The starting design is an 89-residue minibinder against EutM, a bacterial ethanolamine utilization microcompartment protein.

Target: MSNALGMIETKGLVGAIEAADAMMKAANVSLVGKVQVGGGLITVMVRGDVGAVKAATEAGADAAQRVGEFLSVHVIPRPHSDIEKILPTNL

Starting design: GLVVSYERVSIRKKDDGIYEFTVVVKFEDGTRKTLKQNSPASNIEYPLNMVLIILLSYAEDEEDVDELYELKEEIRERMEEIIEEILRQ

Modelled complex:
């Protein structure tokens, strides 16, 4: 079963919180990580089916944009299983 | 198998000590993919791992995976050269 990965990069904690909240409310996704990249940058990561991840990341990006902290979004529909060794969280 | 190399690595300074890391990769069929990540200069591991995560979705076998880890190290070397130039000033 494929489990898509969605990521939103923000330039602050407020944007990360707003994005995470919007993502969880918009679709059936699981929050799997919040990475402190450095310099105030935070990446929020979710997993779920492809449609849910796409809907969540659209909502999350909009939320981060409304507070002016959105930087980028990435969606990987069918990530390789090796990403589990790389992802920065052990949720 | 998967044949991919990097065509360009660039690092652009943004406000507040944050850099935009751009990696352009080129596939055997000539298509290109541009990958962009934001990170401070002190953390090149984040953009490197993000590039790897994205490119792993194209891997079809273990040889492809091994080649992508090798490509990550090639990109790392290039990023380190560029960062040294930026910070030496």
């Amino acid at each position: 079963m494929s489990n898509a990965l969605g990521m939103i990069e923000t330039k602050g904690l407020v944007g990360a919180i707003e994005a995470a909240d919007a993502m969880m409310k918009a679709a059936n996704v699981s929050l799997v990580g919040k990475v402190q990249v450095g310099g105030g940058l935070i990446t929020v990561m979710v997993r779920g089916d492809v449609g849910a991840v796409k809907a969540a990341t659209e909502a999350g990006a909009d939320a981060a944009q409304r507070v002016g902290e959105f930087l980028s979004v990435h969606v990987i529909p069918r990530p390789h299983s090796d990403i589990e060794k790389i992802l920065p969280t052990n949720l | 198998g998967l044949v991919v190399s990097y065509e360009r690595v660039s690092i652009r300074k943004k406000d507040d000590g944050i850099y935009e890391f751009t990696v352009v990769v080129k596939f055997e069929d000539g298509t290109r993919k541009t990958l962009k990540q934001n990170s401070p200069a002190s953390n090149i591991e984040y953009p490197l791992n993000m590039v790897l995560i994205i490119l792993l979705s194209y891997a079809e076998d273990e040889e492809d995976v091994d080649e992508l880890y090798e490509l990550k190290e090639e990109i790392r070397e290039r990023m380190e050269e560029i960062i040294e130039e930026i910070l030496r000033q």

The binder's first helix lies across the target's sheet and reaches a short target helix. On the sheet, binder Y46 hydrogen-bonds to target E9 and T43, and binder M50 rests on target M7 and H74. Further along, binder I53 meets target I83, I86 and L87, while the binder's third strand adds hydrogen bonds to target E9 and H74.

All structures and binding effects here are computed, judged from predicted interfaces rather than measured. Each round mutates the working design, which is replaced only when a variant improves on it.

## Round 1

Think of K36E/V65T/Y69F as a large predicted downgrade to binding. Binder position 36 still grazes target H74, position 65 still leans on target H80, and position 69 loses its faint touch on target D82 and I86. Such small shifts don't explain the drop.

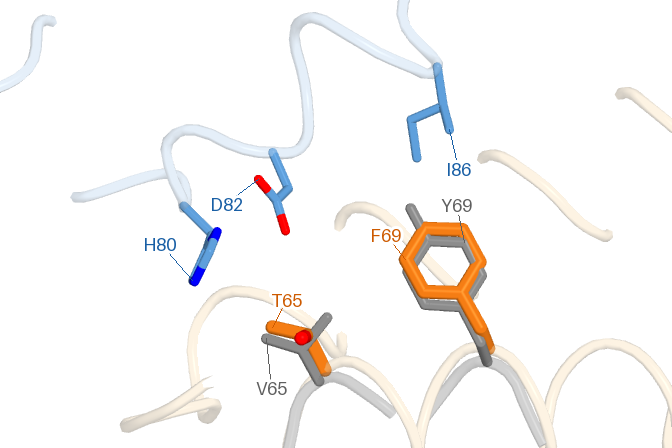
V65T/Y69F near target H80, D82 and I86, with old side chains gray, new ones orange and target residues blue. Only one of the repeated predictions is pictured each time, with dashes for its possible hydrogen bonds; the description keeps to bonds found in a majority of the models.

## Round 2

Basically, P40E/S57L/A59R/Y69F pushes predicted binding sharply downward, leaving no reliable placement on the target. Binder P40 had rested on target V37 and G38, while the other three made only glancing contact. No single mutation can be blamed.

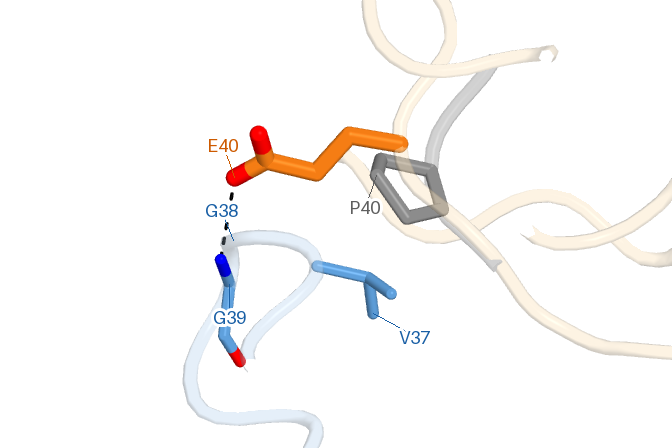
P40E beside target V37, G38 and G39.

## Round 3

Given K14M/I18T/Y46I/A59S, the model would expect greatly diminished binding, and it cannot dock the variant confidently. Isoleucine lacks the ring and hydroxyl that binder Y46 used on target E9, V37 and T43. Threonine also offers less hydrophobic surface than I18 gave target L41. Either could matter.

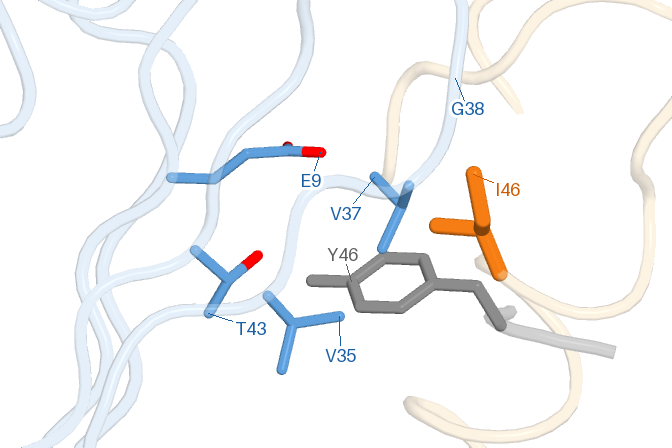
Y46I among target E9, V35, V37 and T43.

## Round 4

Y6W/S57D: a worse binder, by prediction. Binder position 6 stays off the target, and D57, like the serine, only brushes target I76 and R78. Binder V65 leaves target H80, and binder E62 ends up near target D82, where the like charges may repel.

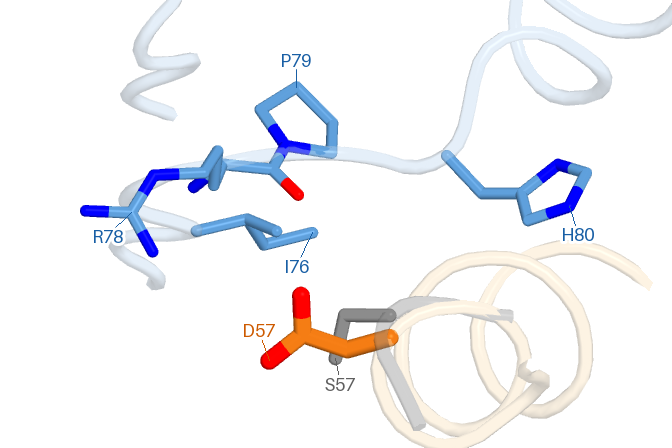
S57D near target I76, R78, P79 and H80.

## Round 5

Note: K14R/L56E is expected to weaken the complex severely, with no convincing pose left. K14R is a conservative swap at a binder position that hardly reached target L71. L56E looks the likelier cause, replacing a hydrophobic contact on target H80 with an acid near target D82.

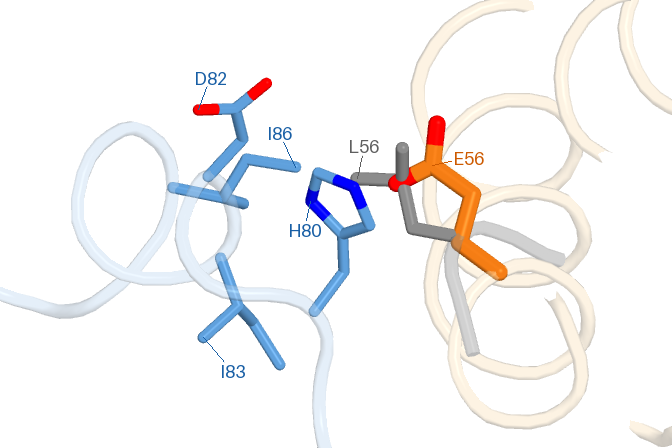
L56E beside target H80, D82, I83 and I86.

## Round 6

Think of Y46H/I53V/L56I as a major downgrade to modelled binding. Binder H46 keeps only target V37, losing both of the tyrosine's hydrogen bonds. V53 and I56 retain their predecessors' partners, so the smaller ring at 46 is the most visible suspect.

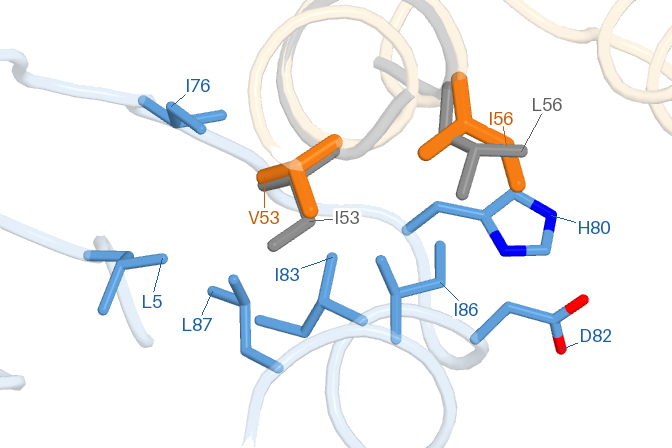
I53V/L56I against target H80, D82, I83, I86 and L87.

## Round 7

Basically, K14W/I54Y/Y69W leaves predicted binding about where it was. Binder W14 now rests on target L71, and W69 hydrogen-bonds to target D82 while covering target K85 and I86. However, Y54 loosens the contact with target I76, and binder N38 leaves target L71. Gains and losses may cancel, and the starting design stays.

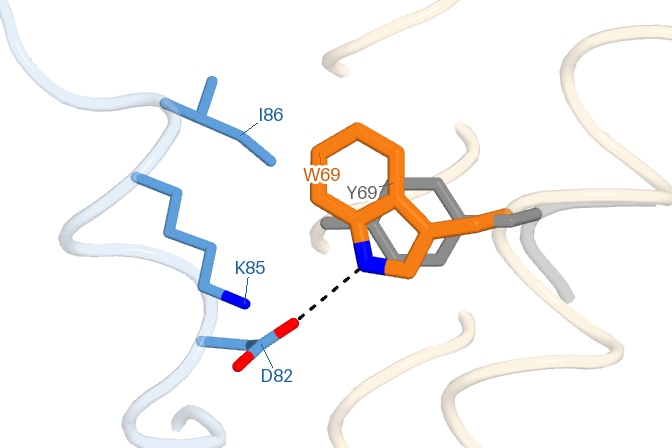
Y69W beside target D82, K85 and I86.

## Round 8

Given Y46Q/M50F/L56F/V65S, the model would expect much poorer binding and finds no dependable pose. Binder position 46 loses its ring, a rigid phenylalanine replaces the flexible methionine over target M7 and H74, and both residues on target H80 change. Their effects can't be separated.

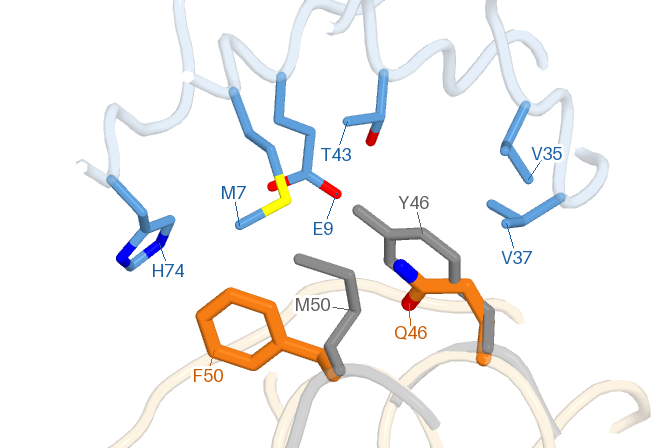
Y46Q/M50F over target M7, E9, V37, T43 and H74.

## Round 9

I18V/Y46F: a weaker binder in the prediction. Binder F46 lies on target V35, V37 and T43 but has no hydroxyl to bond with target E9 or T43. The shorter V18 keeps target L41 and loses target G39. A ring alone may not be enough at 46, though both mutations give something up.

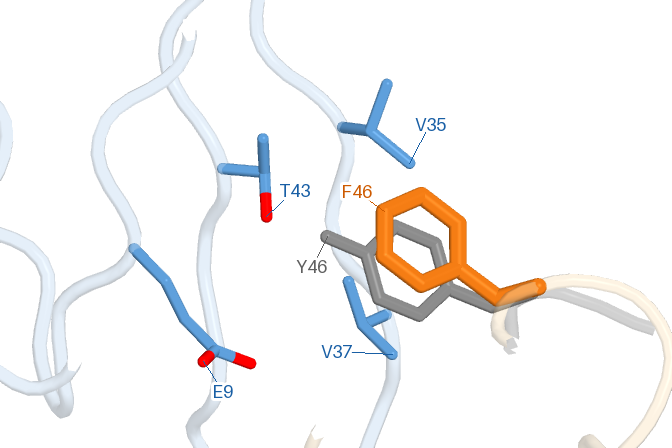
Y46F among target E9, V35, V37 and T43.

## Round 10

Note: N43I/S57L is expected to weaken the complex greatly, and its geometry becomes uncertain. Binder N43 had hydrogen-bonded to the backbone of target V37, which an isoleucine side chain cannot do. S57L also appeared when round 2 lost its pose, so both remain suspects.

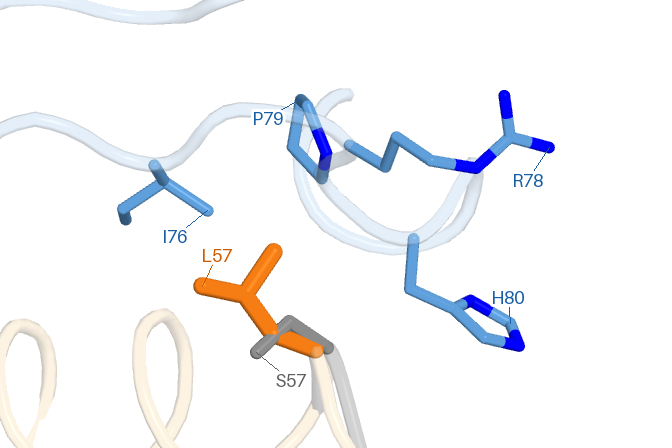
S57L, overlaid on the earlier pose, near target I76, R78 and H80.

## Round 11

Think of L52F/I53E/L56I as a steep predicted downgrade, with no trustworthy docking. Binder L52 and I53 had both covered target I86. I53E would put a charge against that residue and target I83 and L87, which is probably costly on such a hydrophobic patch.

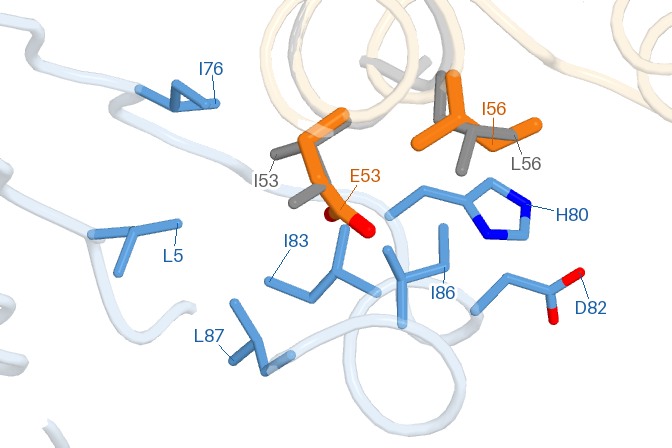
I53E/L56I, overlaid on the earlier pose, by target H80, I83, I86 and L87.

## Round 12

Basically, Y6W/Y46W pushes predicted binding upward, and this becomes the working design. Binder W46 gives up the tyrosine's hydrogen bonds but spreads across target V35, V37, T43 and L87. Binder Q37 picks up a hydrogen bond to target E9, and binder Y69 one to target D82. Since W6 makes no lasting contact, the broader ring at 46 is the likelier source of the gain.

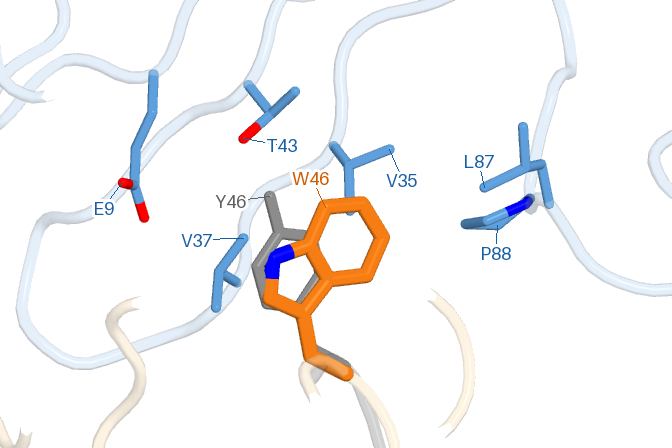
Y46W against target E9, V35, V37, T43 and L87.

## Round 13

Given L56S/V65H, the model would expect substantially diminished binding. Binder S56 gains a hydrogen bond to the backbone of target H80, and H65 touches target H80 and D82. Meanwhile, binder W46 loses target L87 and binder Y69 loses its bond to target D82. Polar contacts seem a poor substitute for the hydrophobic pair.

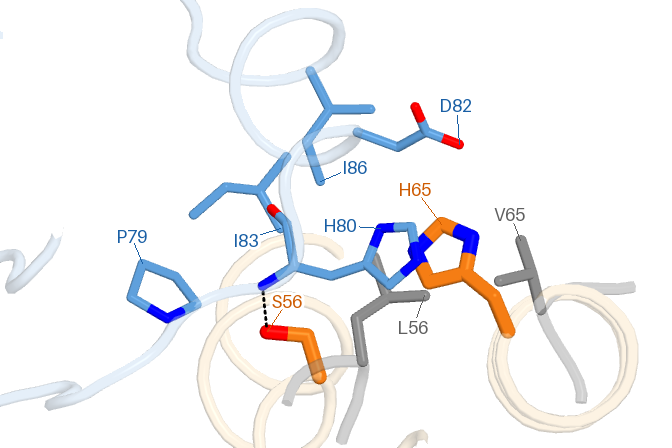
L56S/V65H around target H80 and D82.

## Round 14

W46V/N49I/Y69V: a far worse predicted binder, with no settled pose. Valine is presumably too small to cover the target surface under binder W46. The variant also changes binder N49, which sat on target I86, and removes Y69's hydrogen bond to target D82.

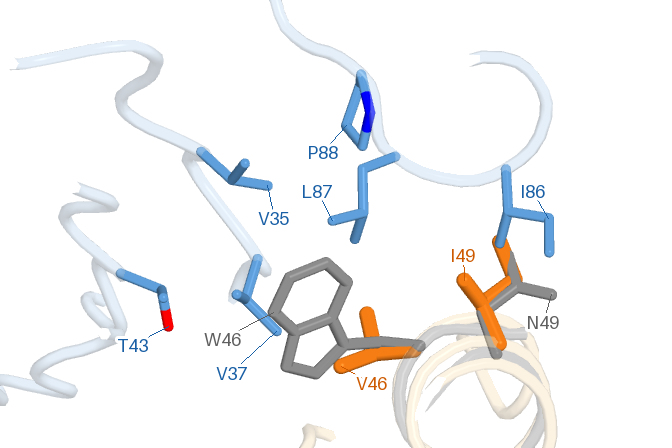
W46V/N49I, overlaid on the earlier pose, near target V35, V37, T43 and I86.

## Round 15

Note: Q37F/P40E/A59S is expected to leave the complex about as strong, so it isn't kept. Binder F37 trades hydrogen bonds to target E9 and H74 for packing on H74. Binder E40 stays on target G38 and bonds to the backbone of target G39, while S59 remains peripheral. P40E is thus tolerated here, unlike the combination containing it in round 2.

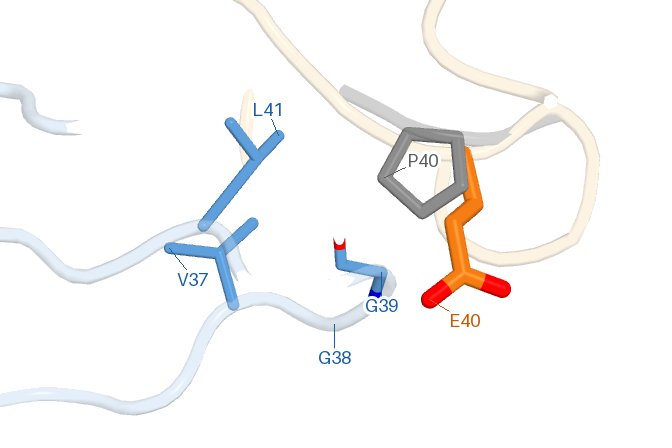
P40E along target V37, G38 and G39.

## Round 16

Think of Q37T/N38F/S57E/Y58A as a predicted upgrade to binding, and all four carry forward. Binder T37 keeps the hydrogen bond to target E9 but drops the one to target H74, which now bonds with binder K36 through the backbone. Binder F38 leaves target E9 for L71, and binder W46 gains a hydrogen bond to E9 while losing target L87.

Binder E57 rests on target I76 and R78 and bonds to R78's backbone, perhaps because it reaches further than serine or aspartate. A58 makes no contact. The credit can't be divided among the four.

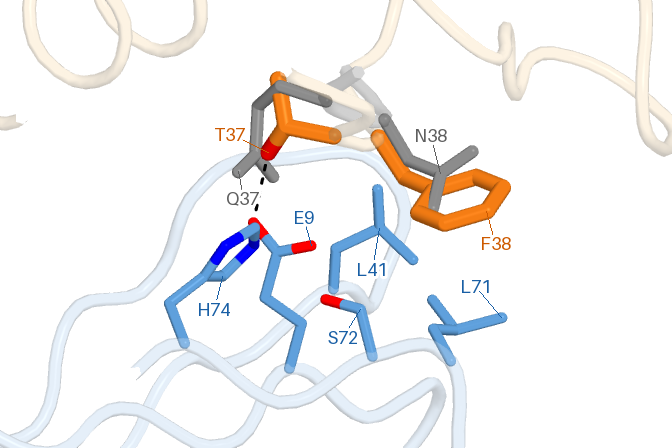
N38F/Q37T near target E9, L71, S72 and H74.

## Round 17

Basically, K36Y/F38Y/L52M/Y69V sends modelled binding far downward, and no clear pose survives. The mutations alter the binder strand lying against target H74 and L71, along with L52 on target I86. The added hydroxyl at 38 may suit target L71 poorly, but nothing isolates it.

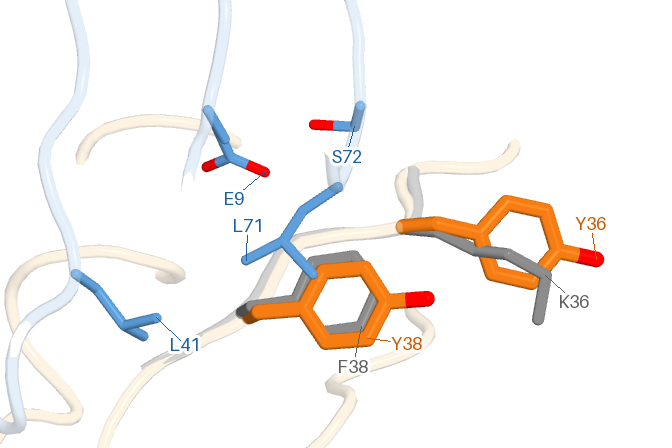
F38Y/K36Y, overlaid on the earlier pose, near target E9, L41, L71 and S72.

## Round 18

Given G17E/I18L/D61T, the model would expect improved binding, and the working design takes all three. Binder E17 reaches target G39, where glycine had no stable contact. Binder L18 keeps target K11 and L41 and adds L71, while binder F38 extends to target S72. T61 stays off the interface, so fuller packing at this edge of the sheet plausibly explains the gain.

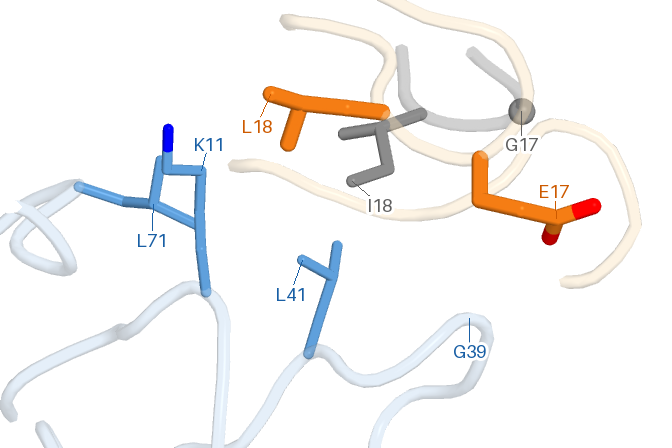
I18L/G17E against target K11, G39, L41 and L71.

## Round 19

E17D/K36E/F38L/N43S: a much worse binder, as modelled. The shorter binder D17 loses target G39, and E36 no longer makes the backbone hydrogen bond to target H74. Binder L38 keeps target L71 but not S72, and binder L18 slips off target L71. S43 preserves the bond to target V37's backbone, so the damage probably lies in the other changes.

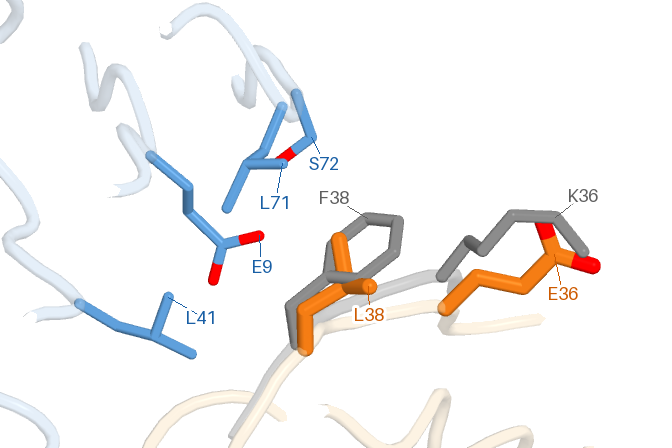
F38L/K36E near target E9, L41, L71 and S72.

## What EutM wants from a binder

The best design comes from round 18 and carries Y6W/G17E/I18L/Q37T/N38F/Y46W/S57E/Y58A/D61T. It is predicted to bind far better than the start, with a confidently modelled interface.

Final design: GLVVSWERVSIRKKDDELYEFTVVVKFEDGTRKTLKTFSPASNIEWPLNMVLIILLEAAETEEDVDELYELKEEIRERMEEIIEEILRQ

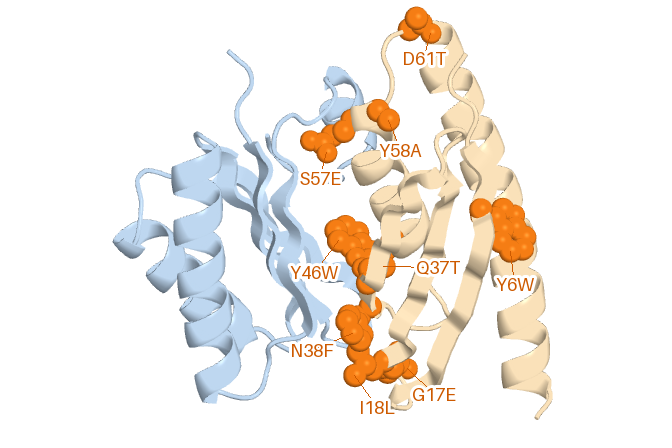
The final complex, with the target pale blue, the binder pale orange and side chains that differ from the start as orange spheres.

The predictions favor a large aromatic at binder position 46, ideally tryptophan, which can cover target V35, V37 and T43 and donate a hydrogen bond to target E9. They favor hydrophobic side chains along the same binder helix: M50 on target M7 and H74, L52 and I53 on the patch around target I86, and L56 with nearby V65 on target H80.

At the sheet's edge, the favored arrangement has binder L18 and F38 sharing target L71, with binder E17 reaching target G39. The polar anchors are binder T37 to target E9, N43 to the backbone of target V37, E57 to the backbone of target R78, and K36's backbone bond to target H74.

The predictions argue against small or aliphatic residues at binder position 46, a charge at 53, and leucine at 57. Every variant replacing binder L56 or K36 also fares much worse. Since mutations always come in groups, these preferences are inferences, best supported at position 46.